# A helical minibinder on a Tannerella TlpA family protein

The binder covers a patch of exposed tryptophans, a histidine and scattered charges on a TlpA family protein disulfide reductase from Tannerella, and also reaches the target's N-terminal loop. It is a 91-residue minibinder that makes contact through helices 1 and 3.

Target sequence: MHGQDNSALLKVGTQAPAFTLTSIEGETISLSDFKGRYVLIDFWASWCHDCRKASPEMVALFAKYGKENITFLGVSFDDKRENWENAVKHDQLTWTHVSELKKWKETTISGQYGIRWIPTVYLIDPDGRVAYADINGRGLEKKLHEIFGRR

Starting binder: MSSFEELRTYLNYMKEKLEEFREEYKEHLADSMTEEEQEYFQQLLEELKEGLEEEDEDGIEDAYYAIQKQRSIIYRKKEEREEEEEEEEEQ

The predicted pose of the binder on its target:
């Protein structure tokens, strides 16, 4: 069972907590905006070396699955906007990114999603329920393939 | 899973990460650090270890956060140095 190794993460099948955050472009983005689609939520930060190492794999997943019924959403724990924006550009993370621009422990969303480690990935199904959660996402590609991999 | 089992799983995972950070430091990072950076990084590893021994979740999270930031700083310095060396060799 993927995502069950970290006791703080939400269980598969539970209703994902609602949130409303601001994008890099200044847009207000709510999780409910994506009802009817899968949402891949990547919890990361520019200062997180393990997250930066994982960026090429996330970019490859976006290239492969980004046209499917799925939205990629980056949630950053940066508290300096310039560092966040520069990392998004440098790592070519061309999907939607949002942040509270607060230190990790000061954010509301970290508590709501039980984030004690980054990178952490959630997959939310079209009904708003957790379909997958994992701290170190080797199972993520397999999960996406199970959902989208057949033509 | 009971709250005791959840905590044990978290602690075991973070113990594994501590050993990974120690190995990475010895094998890949120490030579790219000043003496002051080496002392600071070793202090952070010790803080993570102490948090694990005391089962202090806040202390574990604080140490983990600081370790990740320091790793990012050092790897960025390594990348910048390699870029400069490539430019000099192309002259």
């Amino acid at each position: 069972m993927h995502g069950q190794d970290n006791s703080a993460l939400l269980k598969v099948g539970t209703q994902a907590p609602a949130f409303t955050l601001t994008s890099i472009e200044g847009e207000t983005i709510s999780l409910s905006d994506f009802k009817g689609r899968y949402v891949l939520i990547d919890f990361w930060a520019s200062w997180c070396h393990d997250c930066r190492k994982a960026s090429p794999e996330m970019v490859a997943l976006f290239a492969k699955y980004g046209k499917e019924n799925i939205t990629f959403l980056g949630v950053s724990f940066d508290d300096k906007r310039e560092n966040w924006e520069n990392a998004v550009k440098h790592d070519q993370l061309t999907w939607t990114h949002v942040s509270e621009l607060k230190k990790w422990k000061e954010t509301t969303i970290s508590g709501q999603y039980g984030i004690r480690w980054i990178p952490t990935v959630y997959l939310i199904d079209p009904d708003g329920r957790v379909a997958y959660a994992d701290i170190n996402g080797r199972g993520l590609e397999k999960k996406l393939h199970e959902i989208f991999g057949r033509r | 899973m009971s709250s005791f089992e959840e905590l044990r799983t978290y602690l075991n995972y973070m113990k594994e990460k501590l050993e990974e950070f120690r190995e990475e430091y010895k094998e890949h990072l120490a030579d790219s650090m000043t003496e002051e950076e080496q002392e600071y990084f070793q202090q952070l590893l010790e803080e993570l270890k102490e948090g694990l021994e005391e089962e202090d979740e806040d202390g574990i999270e604080d140490a983990y956060y600081a370790i990740q930031k320091q790793r990012s700083i050092i790897y960025r310095k390594k990348e910048e140095r390699e870029e400069e060396e490539e430019e000099e060799e192309e002259q």

Nothing here is measured in a lab: all structures and outcomes are computed predictions. Each variant is compared with the baseline, the best design up to that point.

## Around the target's Arg116 and Trp117

Q: How would Y10F with Y65E change the interaction with the target?

A: It is predicted to strengthen it greatly, and this variant becomes the baseline. Binder position 10 still rests against the target's Arg116, and position 65 against its Trp47. The binder's Glu6 gains contact with target Ala8, and its Gln68 gains a hydrogen bond to the backbone of target His49, while its Met14 and Lys17 stop touching target Trp117. The binder may be settling into a better fit, but neither swap can be credited alone.

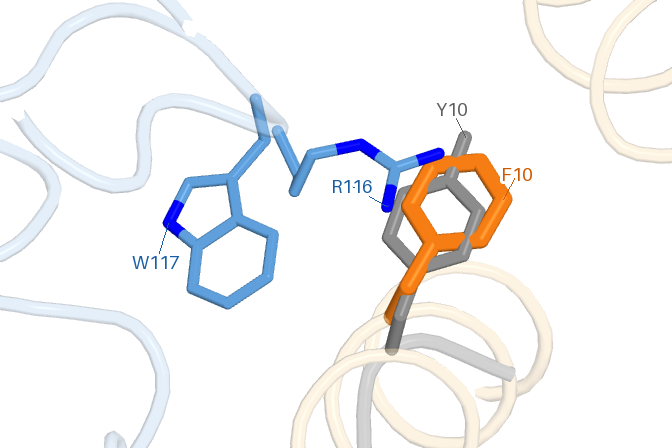
Y10F beside the target's Arg116 and Trp117, with the old binder laid onto the new pose, the old side chain gray, the new one orange and target residues blue. In every panel, a dashed line is a polar contact in that particular model; some don't hold up in repeat predictions, and the text doesn't count them.

Q: Does the binder bind better with F10Y and E16M?

A: No, it is predicted to bind worse, so both are dropped. The restored tyrosine touches target Trp117 as well as Arg116, while binder position 16 has no steady contact either way. The binder's Tyr13 gains a hydrogen bond to target Asn136, and its Glu6 leaves target Ala8. These contacts do not explain the decline.

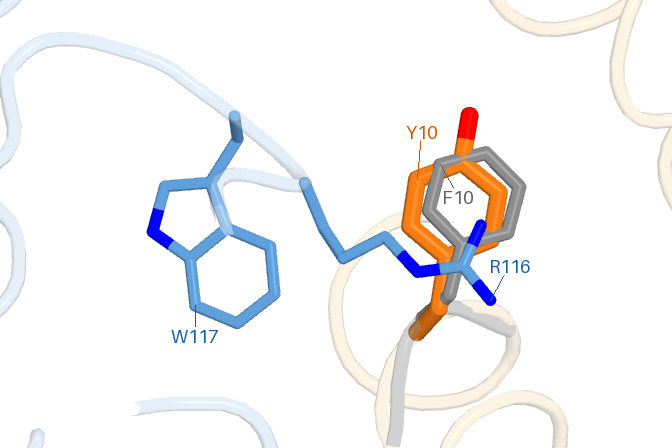
F10Y with the target's Arg116 and Trp117.

## Helix 3 along the target's Trp47 to Asp50

Q: Could you say whether the binder attaches better after Q68T and K69Y?

A: No, it is expected to attach far less well, and the baseline stays. The variant cannot be placed reliably on the target. In the baseline, binder Gln68 lies against the target's Trp47 and Cys48 and hydrogen-bonds to the His49 and Asp50 backbones and the Asp50 side chain. Binder Lys69 sits against Trp47, with a hydrogen bond between their backbones. Threonine is probably too short to replace glutamine here, though the tyrosine may share the blame.

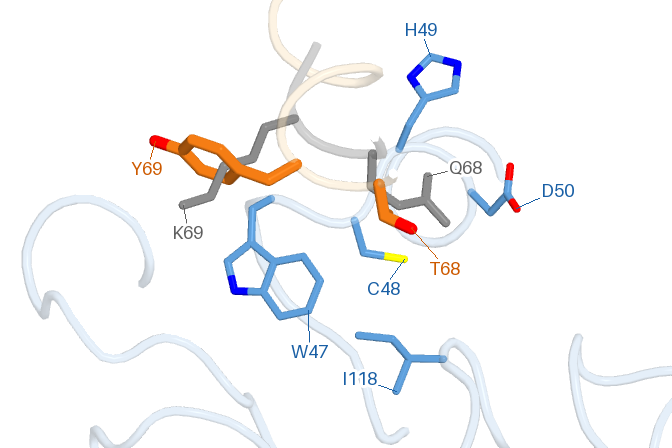
Q68T and K69Y with the target's Trp47, Cys48, His49, Asp50 and Ile118.

Q: What is the verdict on R71V: a help, a hindrance or neither?

A: A predicted hindrance, so arginine stays. Valine keeps the contact with target His49 but loses the salt bridge to target Asp50. That bridge seems to be worth more than relief from the like charge of the target's nearby Lys53.

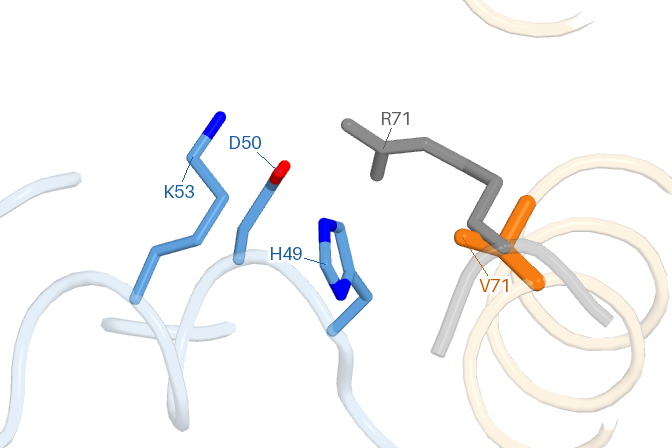
R71V with the target's His49, Asp50 and Lys53.

Q: How would E65D change the interaction?

A: It is predicted to weaken it sharply, leaving no trustworthy bound structure, and is discarded. The binder's Glu65 lies against target Trp47. Aspartate has the same charge but is one carbon shorter and less suited to helices, so reach or helix stability may be what suffers.

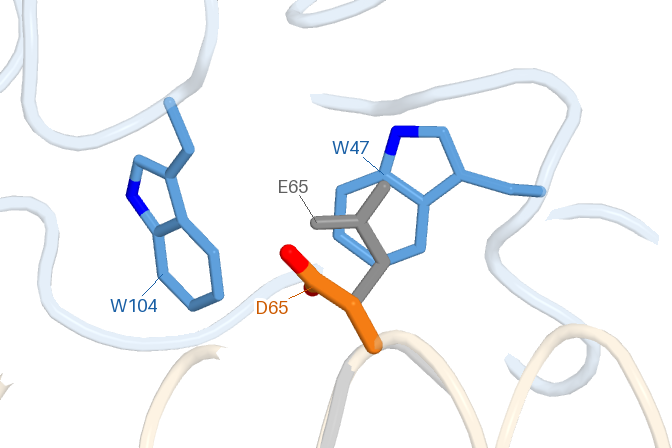
E65D, laid onto the earlier design's pose, with the target's Trp47 and Trp104.

## The binder's N-terminal end

Q: Does the binder bind better with F4P and E6Q?

A: Yes, better in the prediction, and both join the baseline. Binder position 4 has no steady target contact before or after, and Gln6 touches target Ala8 as Glu6 does. The binder's Ser2 gains a hydrogen bond to target Arg116. Proline often suits a helix's first turn and might help position Ser2, but the swaps' effects cannot be separated.

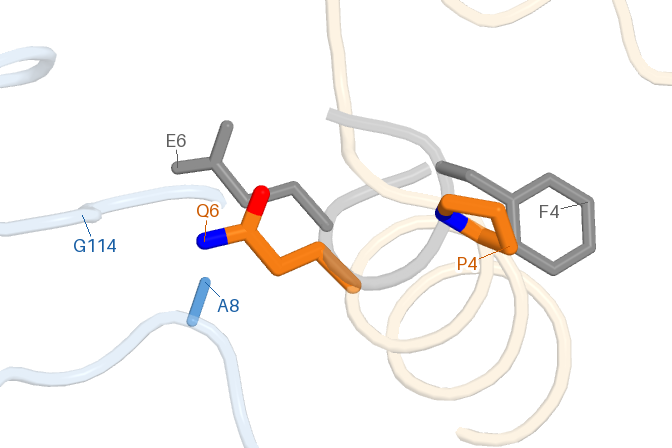
E6Q and F4P with the target's Ala8 and Gly114.

## Charged and polar positions across the interface

Q: Could you say whether the binder attaches better after K69R?

A: Yes, it is expected to attach better, and Arg69 is carried forward. The packing and backbone hydrogen bond with target Trp47 are unchanged, while binder Thr9 loses contact with target Ser7. No new contact explains the gain, though arginine's flat, charged tip may suit a tryptophan ring better than lysine's amine.

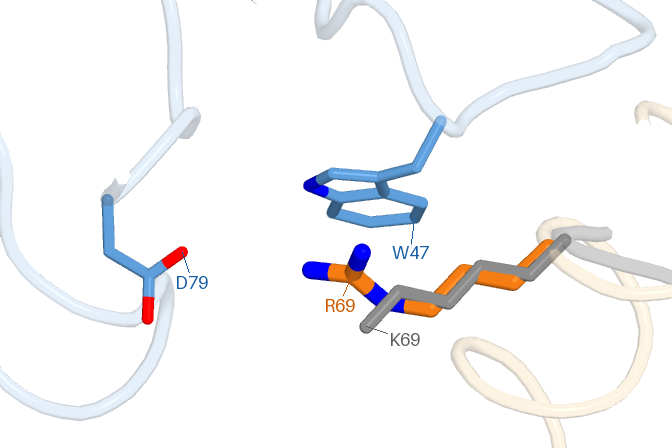
K69R with the target's Trp47 and Asp79.

Q: Are E57R and Y75R together a help, a hindrance or neither?

A: A large predicted hindrance, with no dependable placement on the target, so neither is kept. In the baseline, binder Glu57 forms a salt bridge with target Arg116, and binder Tyr75 leans on target His49. Replacing that bridge with two positive charges is a plausible cause, but losing the ring may also matter.

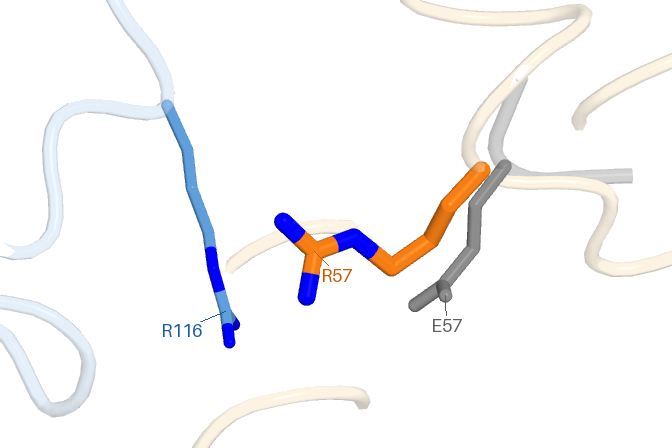
E57R with the target's Arg116.

Q: How would E16Y with Q68Y change the interaction?

A: It is predicted to weaken it greatly, and the baseline stands. How this variant would sit on the target is uncertain. The swaps remove binder Glu16, which now hydrogen-bonds to the backbone of target Met1, and binder Gln68, with its bonds to target His49 and Asp50. A bulky ring probably cannot stand in for that amide, although neither Gln68 swap is tested alone.

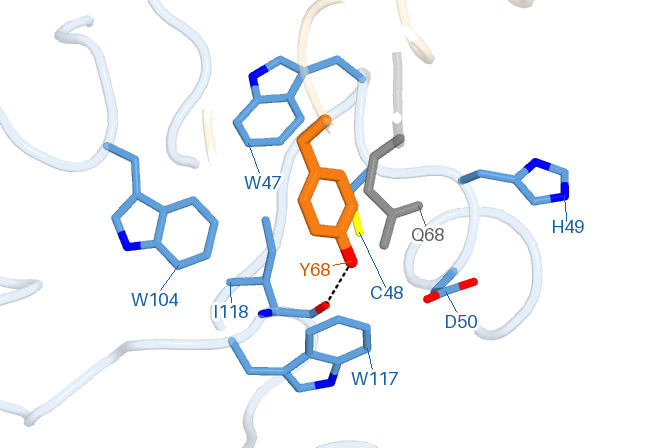
Q68Y with the target's Trp47, Cys48, His49, Asp50, Trp104, Trp117 and Ile118.

Q: Does the binder bind better with R69Q?

A: No, worse in the prediction, so Arg69 remains. Glutamine keeps both the packing and the backbone hydrogen bond with target Trp47. The contacts give no reason for the drop, but the shorter, neutral side chain may miss arginine's attraction to the ring.

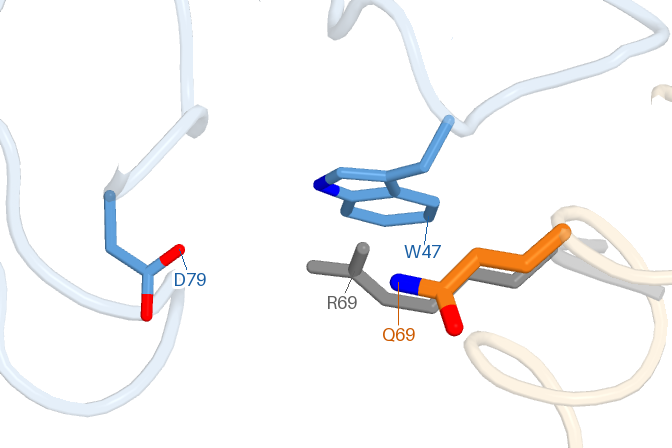
R69Q with the target's Trp47 and Asp79.

## The target's tryptophans and neighbouring loops

Q: Could you say whether the binder attaches better after Y64M?

A: No, it is expected to attach far less well, and tyrosine stays. Binder Tyr64 touches the target's Trp104 and Trp117 and hydrogen-bonds to its Ile118 backbone. Methionine keeps only Trp117. The binder's Phe10 also leaves Trp117, and its Gln68 loses the bonds to the target's His49 and Asp50 backbones. New contacts from binder Lys17 to Trp117 and binder Ser72 to His49 do not compensate. Tyrosine's ring and hydroxyl appear to steady the wider interface.

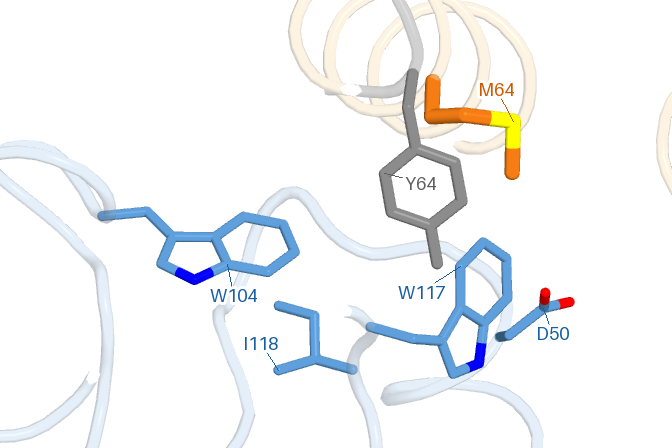
Y64M with the target's Asp50, Trp104, Trp117 and Ile118.

Q: What is the verdict on T9N?

A: A large predicted hindrance, so it is dropped. Binder Thr9 rests on target Asn6, whereas asparagine touches and hydrogen-bonds to target Ser7. Farther away, binder Gln68 loses its bond to the backbone of target Asp50, and binder Arg71 is no longer close to target Lys53. A subtle shift of the binder may be responsible, but the contacts hardly account for so large a drop.

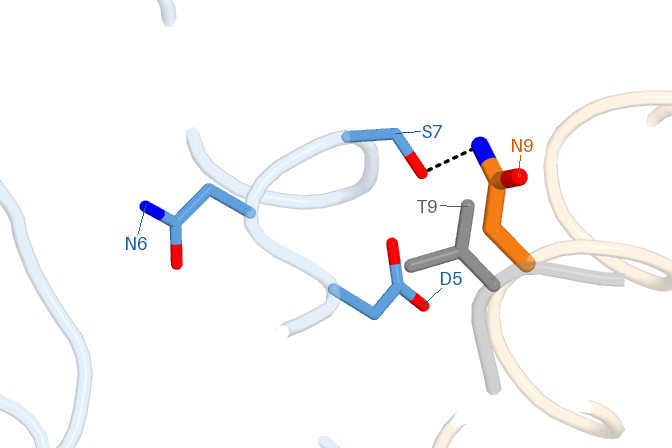
T9N with the target's Asp5, Asn6 and Ser7.

Q: How would R69F change the interaction?

A: It is predicted to weaken it, and the baseline is unchanged. Phenylalanine keeps the same contacts with target Trp47, and binder Tyr13 gains one with target Met1. Since lysine, glutamine and phenylalanine all trail arginine, this position seems to favor a flat group and a positive charge together.

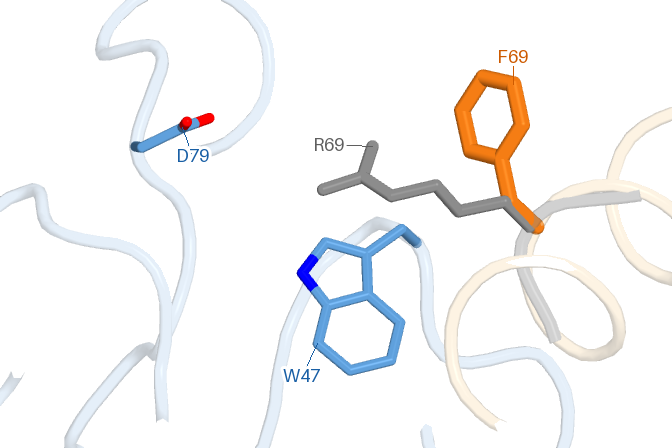
R69F with the target's Trp47 and Asp79.

Q: Does the binder bind better with S72V?

A: Yes, it is predicted to bind better, and Val72 enters the baseline. Binder Ser72 only grazes the target's Ser46, Trp47 and His49, while valine packs against Trp47 and His49. The added nonpolar surface probably outweighs the loss of a salt bridge between binder Asp58 and target Lys105.

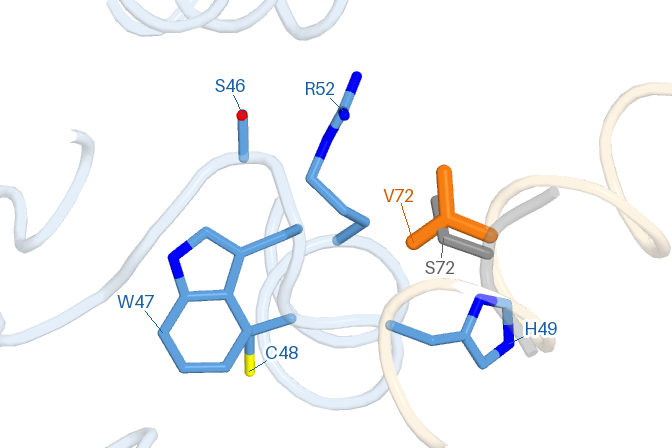
S72V with the target's Ser46, Trp47, Cys48, His49 and Arg52.

Q: Could you say whether the binder attaches better after Y75F and E79D?

A: No, it is expected to attach about as before, so the baseline stays. Phenylalanine rests on target His49 just as tyrosine does, suggesting that the hydroxyl is dispensable. Binder position 79 has no steady target contact with either acid.

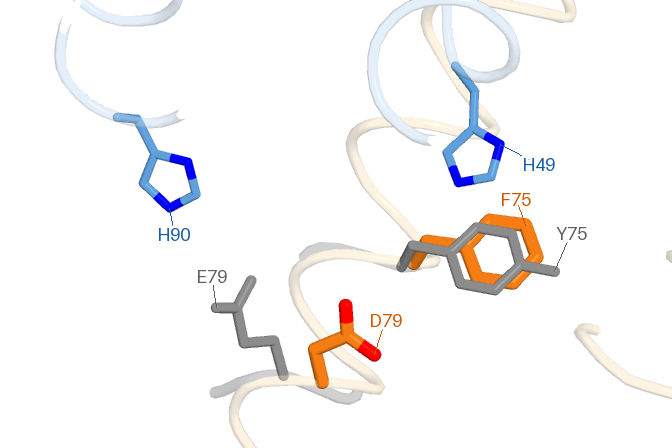
Y75F and E79D with the target's His49 and His90.

## The interface as a whole

The best design carries F4P, E6Q, Y10F, Y65E, K69R and S72V. It is predicted to bind far better than the start, with a confidently modelled interface.

Final binder: MSSPEQLRTFLNYMKEKLEEFREEYKEHLADSMTEEEQEYFQQLLEELKEGLEEEDEDGIEDAYEAIQRQRVIIYRKKEEREEEEEEEEEQ

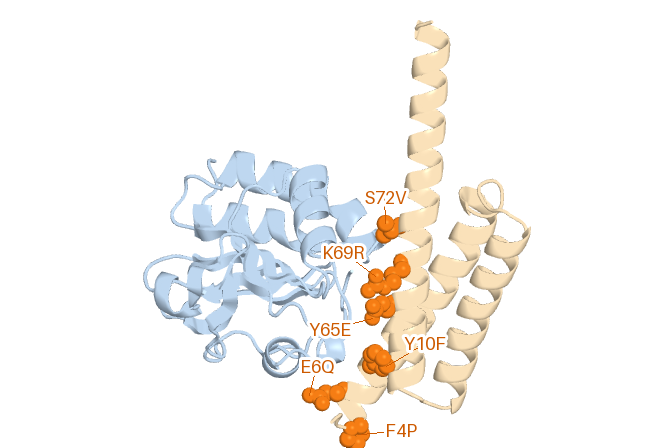
The whole final complex, with the target pale blue, the binder pale orange and side chains that differ from the start as orange spheres.

The predictions favor a binder whose helix 3 carries the interface. Its Tyr64 sets a ring against target Trp104 and Trp117 and bonds to the Ile118 backbone, and its Gln68 offers an amide to target His49 and Asp50. Around the target's Trp47 and His49, the favored side chains are glutamate at binder position 65, arginine at 69, a small hydrophobic valine at 72 and, apparently, either tyrosine or phenylalanine at 75.

Complementary charges surround these contacts: binder Arg71 and Lys17 meet target Asp50, binder Glu57 and Glu61 meet target Arg116, and binder Asp62 meets target Lys105. On helix 1, Phe10 and Tyr13 cover target Trp117, and Thr9 lies along the target's N-terminal loop.

The predictions argue against aspartate at binder position 65, methionine at 64, asparagine at 9 and neutral replacements at 69 or 71. On the less direct evidence of paired swaps, they also disfavor replacing Gln68 or facing the target's Arg116 with a positive charge.